The starting design is a nanobody against coiled-coil-helix-coiled-coil-helix domain-containing protein 7. Nothing here is measured: structures and outcomes alike are computed predictions.

Target: MSRNVQRLRDHDTNPCLAETDASRQCMDDNNYRKDMCASYFLKYKNCRKFWHAIMIQRRRDDVKPNMPTADERENILKSIGGTPY

Starting nanobody: QVQLQESGGGLVQAGGSLRLSCAASGSDISNNPVGWYRQAPGKQREFVAISRDGLILYAGSVKGRFTISRDNAKNTVYLQMNSLEPEDTAVYYCNVFKKGVFYWGQGTQVTVSA

Here is the predicted structure of the unmutated complex.
Amino acid sequence: MSRNVQRLRDHDTNPCLAETDASRQCMDDNNYRKDMCASYFLKYKNCRKFWHAIMIQRRRDDVKPNMPTADERENILKSIGGTPY
Amino acid sequence: QVQLQESGGGLVQAGGSLRLSCAASGSDISNNPVGWYRQAPGKQREFVAISRDGLILYAGSVKGRFTISRDNAKNTVYLQMNSLEPEDTAVYYCNVFKKGVFYWGQGTQVTVSA
Repeated sequence: MSRNVQRLRDHDTNPCLAETDASRQCMDDNNYRKDMCASYFLKYKNCRKFWHAIMIQRRRDDVKPNMPTADERENILKSIGGTPY
Repeated sequence: QVQLQESGGGLVQAGGSLRLSCAASGSDISNNPVGWYRQAPGKQREFVAISRDGLILYAGSVKGRFTISRDNAKNTVYLQMNSLEPEDTAVYYCNVFKKGVFYWGQGTQVTVSA
């Protein structure tokens, strides 16, 4: 198994990597002051809620993989006009 | 195949309220993620609210003013919109996520005048 397959699977299994990175960057930039980064934390939380709901429904509908791949997630977000978080 | 029809839109003054309805036919949507989205002229469609089994998300711009709910006996989803602002003017669409894709209604126009 190559590194490229490893990276694709990590990206395919964590739909909120960008939101995690943005939250971390905000905390690093603001001396770890949580009050300065509340909107980033909310965005991350909503990202997790949204993709969890999608994954559960795909499982109920027997759509594989249950967590959409990165390409599938891009298409889903495009169909709804952007991120709902 | 599921079909969705929105209703309840119209013209309202700022500060007013409207309740939108989204009736589903052709399939039971009781257990599916459902949501409301809106599109103003010249803009991309944007998220307003999503509901699934106790998981409710609102866009920051509508939180505290809008409430999503559903009546599973009527196979219908609602959006209660209070304290409306001119910026809420848009065509409002409901959707349901089923079998890997979103199904959409035709939309209902909401116009909020100053």

Numbering is sequential along each chain, not by an antibody scheme. The nanobody lies across a helical face of the target. CDR1 touches target Gln57 and Arg60, CDR2 runs from Asn46 to Arg60, and CDR3 reaches Ile54, Gln57, Arg58, Asp61 and Ile80. Framework aromatics cover target Ile80 and Pro84. This design is the first lead, and replacements always refer to the nanobody.

## Variant 1

Problem: Is predicted binding enhanced by L57N with F97D?

Solution: No, greatly diminished. The model finds no reliable placement. In the lead, Leu57 (CDR2) touches target Asn46, and Phe97 (CDR3) covers target Ile54, Gln57 and Arg58. Polar replacements probably sacrifice that packing.

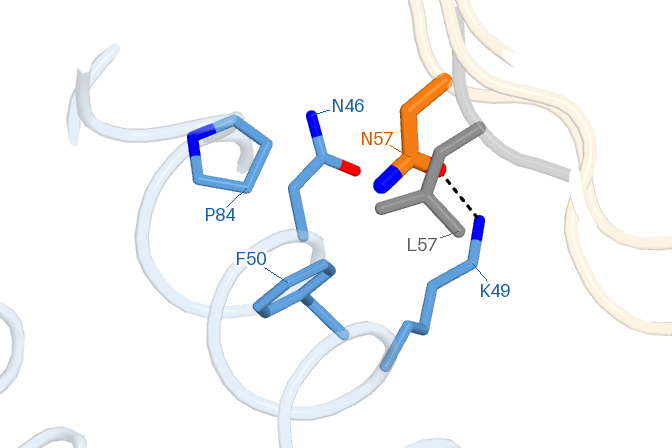
L57N near target Asn46, Lys49 and Phe50, with the old side chain gray, the new one orange and target residues blue. Here and below, any dashes link polar atoms that lie close in one sampled model; some don't hold up in repeat predictions, and the text doesn't count them.

## Variant 2

Problem: Say we introduce P33Y and R52L. Predicted gain, loss or no real change?

Solution: Gain, and this becomes the current lead. In CDR1, Tyr33 adds target Phe50 and Ile54 to proline's Gln57 contact, plus a backbone hydrogen bond to Gln57. Leu52 (CDR2) keeps arginine's packing on target Ala53 and Ile56 without placing a positive charge near Arg60. Either could help.

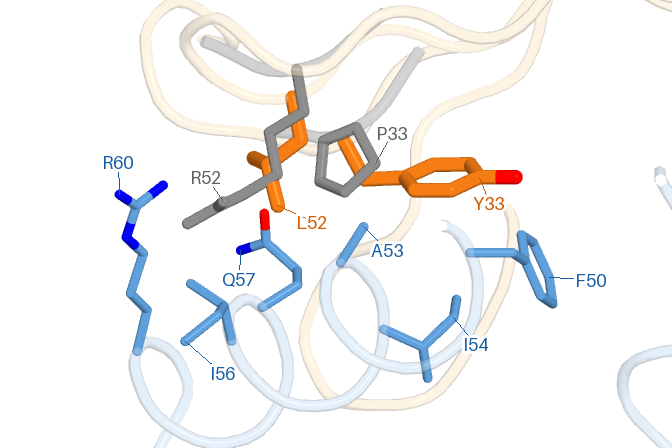
R52L and P33Y near target Phe50, Ala53, Gln57 and Arg60.

## Variant 3

Problem: Does N32Y with F97L weaken predicted binding?

Solution: Yes, it does. Tyr32 (CDR1) stays on target Gln57 and adds a hydrogen bond to Asp61. Leu97 makes a backbone hydrogen bond to target Gln57 but loses phenylalanine's packing, which the new bonds apparently cannot offset.

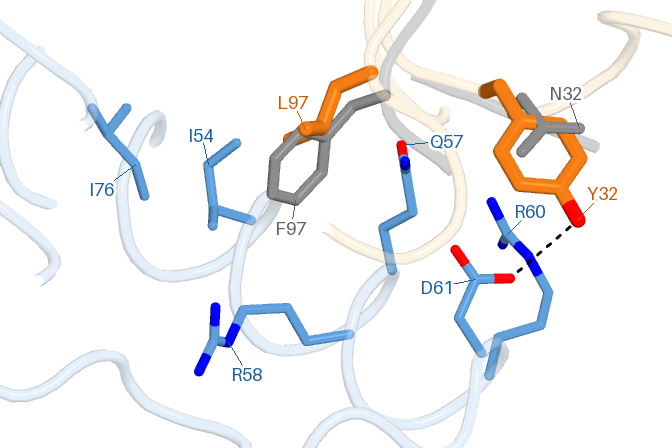
F97L and N32Y near target Ile54, Gln57, Arg58 and Asp61.

## Variant 4

Problem: A quick check on L52V with F97H: predicted gain, loss or wash?

Solution: A large loss. The shorter Val52 keeps target Ala53 but misses Ile56. The more polar His97 keeps target Gln57 and Arg58 but misses Ile54. Both give up hydrophobic contact, a plausible cause.

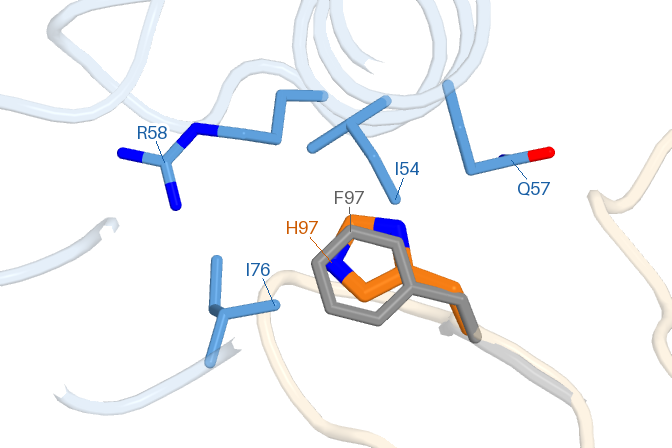
F97H near target Ile54, Gln57 and Arg58.

## Variant 5

Problem: How is the N32Y, N95S variant predicted to bind compared with the current lead?

Solution: More weakly. Tyr32 again bonds to target Asp61, while Ser95 (CDR3) loses asparagine's faint touch on target Ile80. As in variant 3, Tyr33 stops packing on target Gln57 and Leu52 leaves Ile56, so Tyr32 may disturb its neighbors.

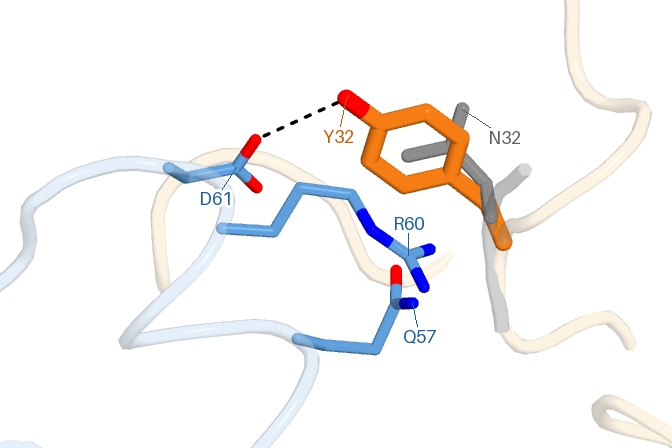
N32Y near target Gln57, Arg60 and Asp61.

## Variant 6

Problem: Is predicted binding enhanced by Y33P with L55I?

Solution: Yes, enhanced, giving a new lead. The restored Pro33 packs only on target Gln57, and Ile55 (CDR2) meets target Lys49 as leucine did. Leu52 shifts from target Ile56 to Phe50, and Phe97 gains target Ile76. Tyr33 is evidently dispensable, which suggests Leu52 drove the earlier gain.

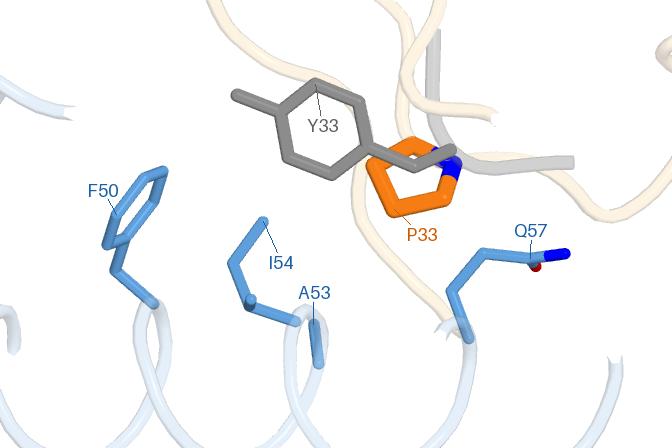
Y33P near target Phe50, Ile54 and Gln57.

## Variant 7

Problem: Say we combine N32S, L52F and F97L. What change in binding is predicted?

Solution: A large loss. Ser32 only grazes target Gln57, like asparagine, and Phe52 adds target Lys49 to leucine's contacts. Leu97 loses target Arg58 and Ile76, making the missing ring a likely contributor.

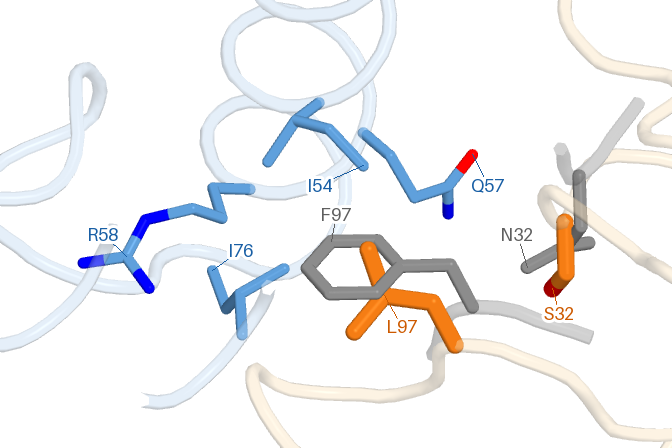
F97L and N32S near target Gln57, Arg58 and Ile76.

## Variant 8

Problem: Does I50L with K98Y weaken predicted binding?

Solution: Yes, greatly. Leu50 (CDR2) keeps target Phe50 but loses Pro84, and Tyr98 (CDR3) loses lysine's light contact with target Asp61. Although other contacts form, Phe97 slips off target Arg58 and Ile76, which may matter more.

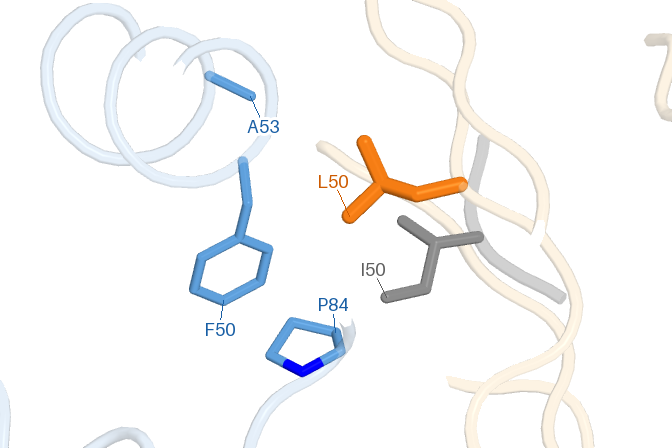
I50L near target Phe50, Ala53 and Pro84.

## Variant 9

Problem: D53Y with F102S: predicted gain, loss or wash?

Solution: Loss. Tyr53 (CDR2) trades aspartate's salt bridge with target Arg60 for packing on Ala53, Ile54 and Gln57. Ser102 (CDR3) leaves target Ile76 and Ile80 and hydrogen-bonds to the Ser79 backbone. The nanobody shifts, seemingly having lost two anchors.

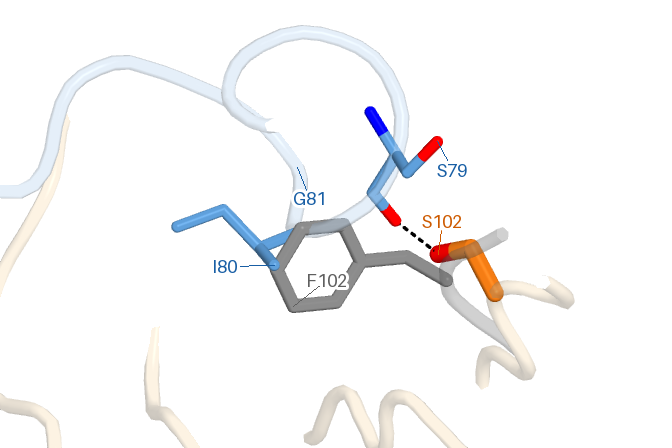
F102S near target Ser79, Ile80 and Gly81, with the old binder overlaid on the new pose.

## Variant 10

Problem: How does predicted binding with F97W and F102I compare with the current lead's?

Solution: It is far weaker. The bulkier Trp97 keeps target Ile54 and Ile76 but loses Gln57 and Arg58. Ile102 merely brushes target Ser79 and Ile80, where phenylalanine packed on Ile76 and Ile80. Hydrophobicity alone seems insufficient.

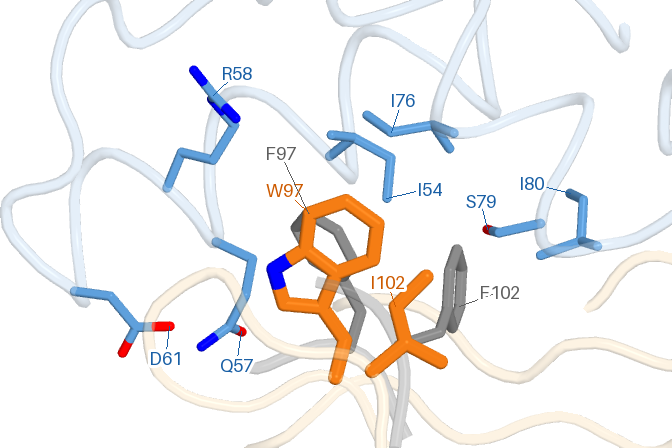
F97W and F102I near target Ile54, Arg58, Ile76 and Ile80.

## Variant 11

Problem: Is predicted binding enhanced by N32Y, I55Q and F97Y together?

Solution: No, essentially unaltered, so the lead stays. Tyr32 packs more closely on target Gln57, and Gln55 still meets target Lys49. Tyr97 loses target Ile76 but retains phenylalanine's other contacts and hydrogen-bonds to Arg58. Keeping the six-membered aromatic ring probably makes this tolerable.

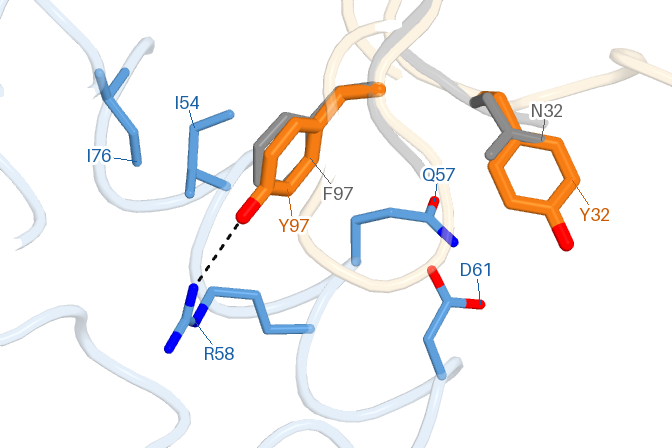
F97Y and N32Y near target Gln57, Arg58 and Ile76.

## Variant 12

Problem: Say we introduce P33T and L52I. Predicted gain, loss or no real change?

Solution: A large loss. Thr33 replaces proline's packing on target Gln57 with hydrogen bonds. Ile52 exchanges target Phe50 for Gln57, and Phe97 loses target Ile76. Like valine, isoleucine branches near the backbone, which may fit poorly here.

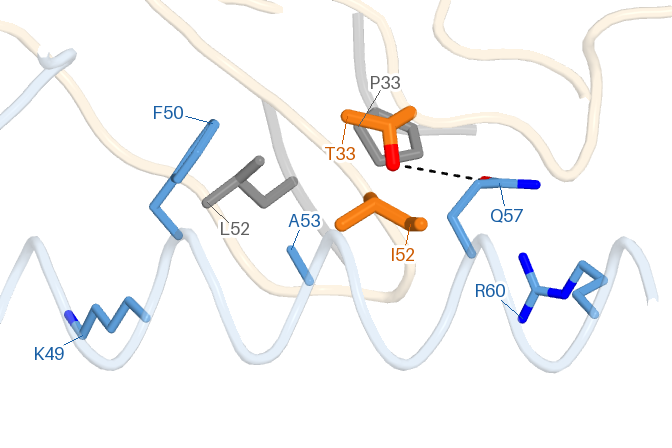
L52I and P33T near target Phe50, Ala53 and Gln57.

## Variant 13

Problem: Does G100V with F102Y weaken predicted binding?

Solution: Yes, greatly. Val100 (CDR3) packs on target Val63, which glycine only skimmed, and Tyr102 keeps target Ile76 and Ile80. These contacts do not explain the drop. The loop may need glycine's flexibility, or the hydroxyl may suit nonpolar surroundings poorly.

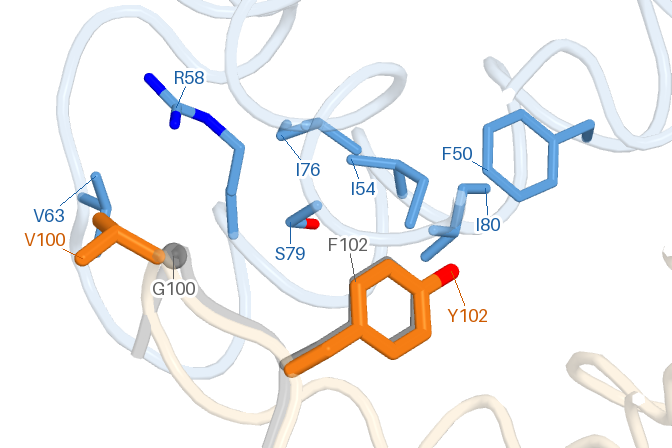
F102Y and G100V near target Val63, Ile76 and Ile80.

## Variant 14

Problem: A quick check on L52I with F102L: predicted gain, loss or wash?

Solution: A large loss, with no dependable pose. The lead's Leu52 rests on target Phe50 and Ala53, and its Phe102 on target Ile76 and Ile80. Reshaping both may undermine two hydrophobic patches at once.

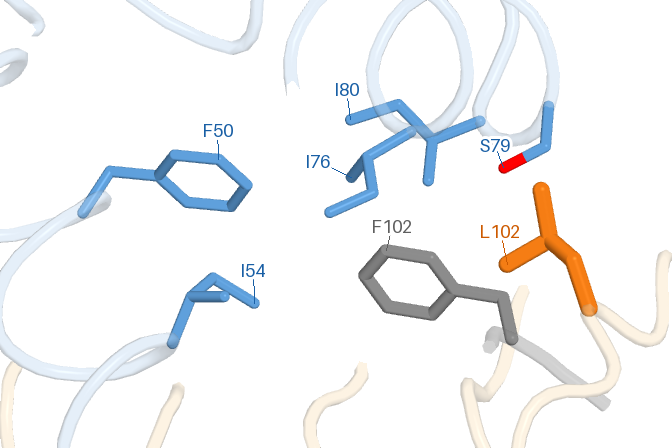
F102L near target Ile54, Ile76 and Ile80.

## Variant 15

Problem: How is the F97L, K98R variant predicted to bind compared with the current lead?

Solution: Far more weakly. Arg98 stays positive and, like lysine, hardly reaches target Asp61. Leu97 again loses target Arg58 and Ile76, making it the likelier cause.

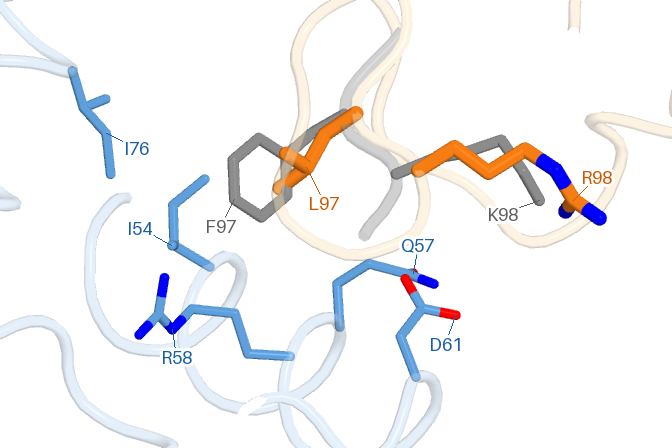
F97L and K98R near target Arg58, Asp61 and Ile76.

## Variant 16

Problem: Is predicted binding enhanced by I55D, K98V and K99N together?

Solution: Yes, enhanced, and this becomes the lead. Asp55 keeps isoleucine's packing on target Lys49 and adds a salt bridge. Val98 remains peripheral, and Asn99 (CDR3) preserves lysine's packing and backbone hydrogen bond with target Asp61. The new charge pair may help, as may removing two lysines opposite an arginine-rich helix.

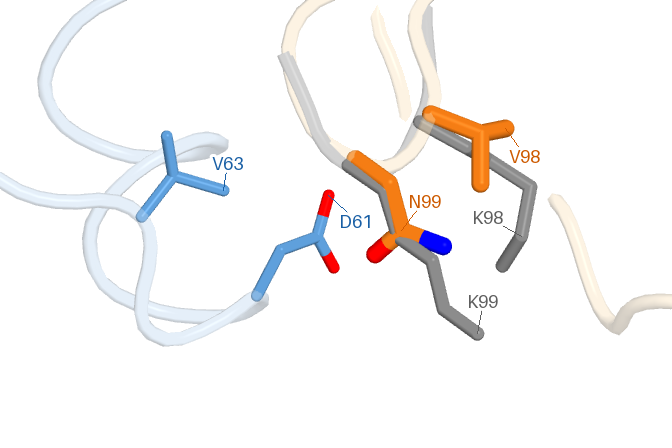
K99N and K98V near target Asp61 and Val63.

## Variant 17

Problem: Say we combine I50Y, L57H and N99K. What change in binding is predicted?

Solution: Loss. Tyr50 adds target Pro84 to Phe50, His57 adds a hydrogen bond to target Asn46, and Lys99 holds target Asp61 as before. Leu52 loses target Lys49, but the contacts offer no clear explanation.

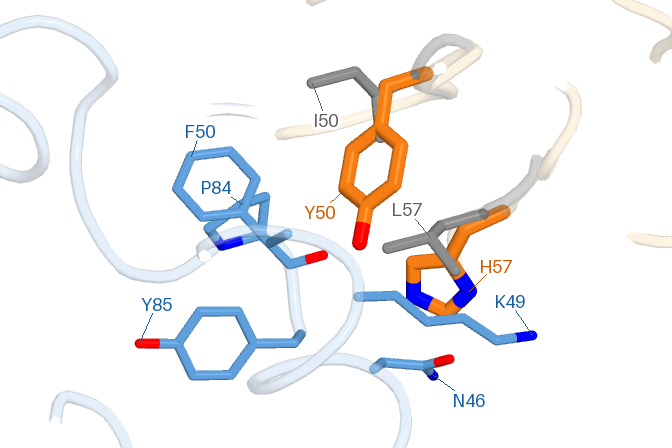
L57H and I50Y near target Asn46, Phe50 and Pro84.

## Variant 18

Problem: Does F97P with F102W weaken predicted binding?

Solution: Yes, it does. Pro97 only grazes target Ile54 and Gln57, abandoning Arg58 and Ile76. Trp102 keeps target Ile54 and Ile76 but loses phenylalanine's contacts with Phe50 and Ile80. The larger ring apparently cannot cover for both.

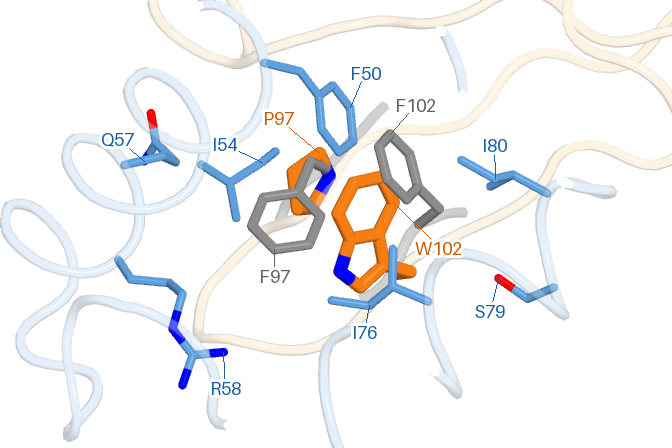
F97P and F102W near target Phe50, Ile54, Ile76 and Ile80.

## What the predictions favor

Variant 16 is the best overall, with a confidently modeled interface and far better predicted binding than the start. It carries R52L, L55D, K98V and K99N.

Final nanobody: QVQLQESGGGLVQAGGSLRLSCAASGSDISNNPVGWYRQAPGKQREFVAISLDGDILYAGSVKGRFTISRDNAKNTVYLQMNSLEPEDTAVYYCNVFVNGVFYWGQGTQVTVSA

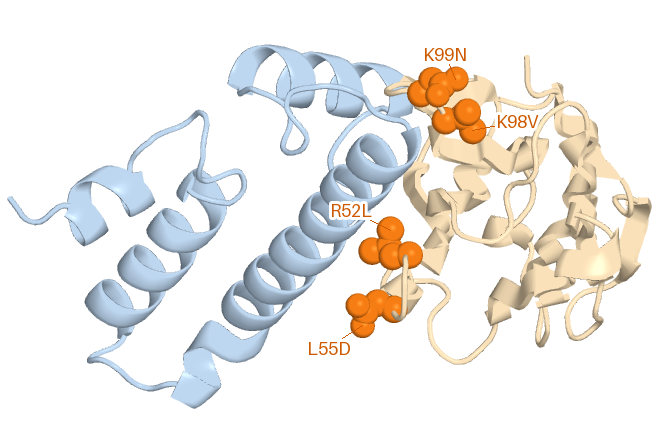
The final complex, with the target pale blue, the nanobody pale orange and side chains that differ from the start as orange spheres.

Since replacements always come in groups, these preferences are inferences. The predictions favor nanobody Phe97 and Phe102 over the hydrophobic patch of target Phe50, Ile54, Ile76 and Ile80, flanked by framework Tyr37 and Trp104. Only tyrosine appears tolerated at 97, and every variant altering 102 fares worse. Nanobody position 52 favors leucine against target Phe50 and Ala53, with Ile50 alongside.

Around this core, the predictions favor complementary charges: nanobody Asp53 against target Arg60, and Asp55 against target Lys49. Nanobody Asn31 and Asn99 add backbone hydrogen bonds to target Arg60 and Asp61. The models argue against a positive charge near target Arg60, valine, isoleucine or phenylalanine at nanobody position 52, and trading core packing for extra hydrogen bonds.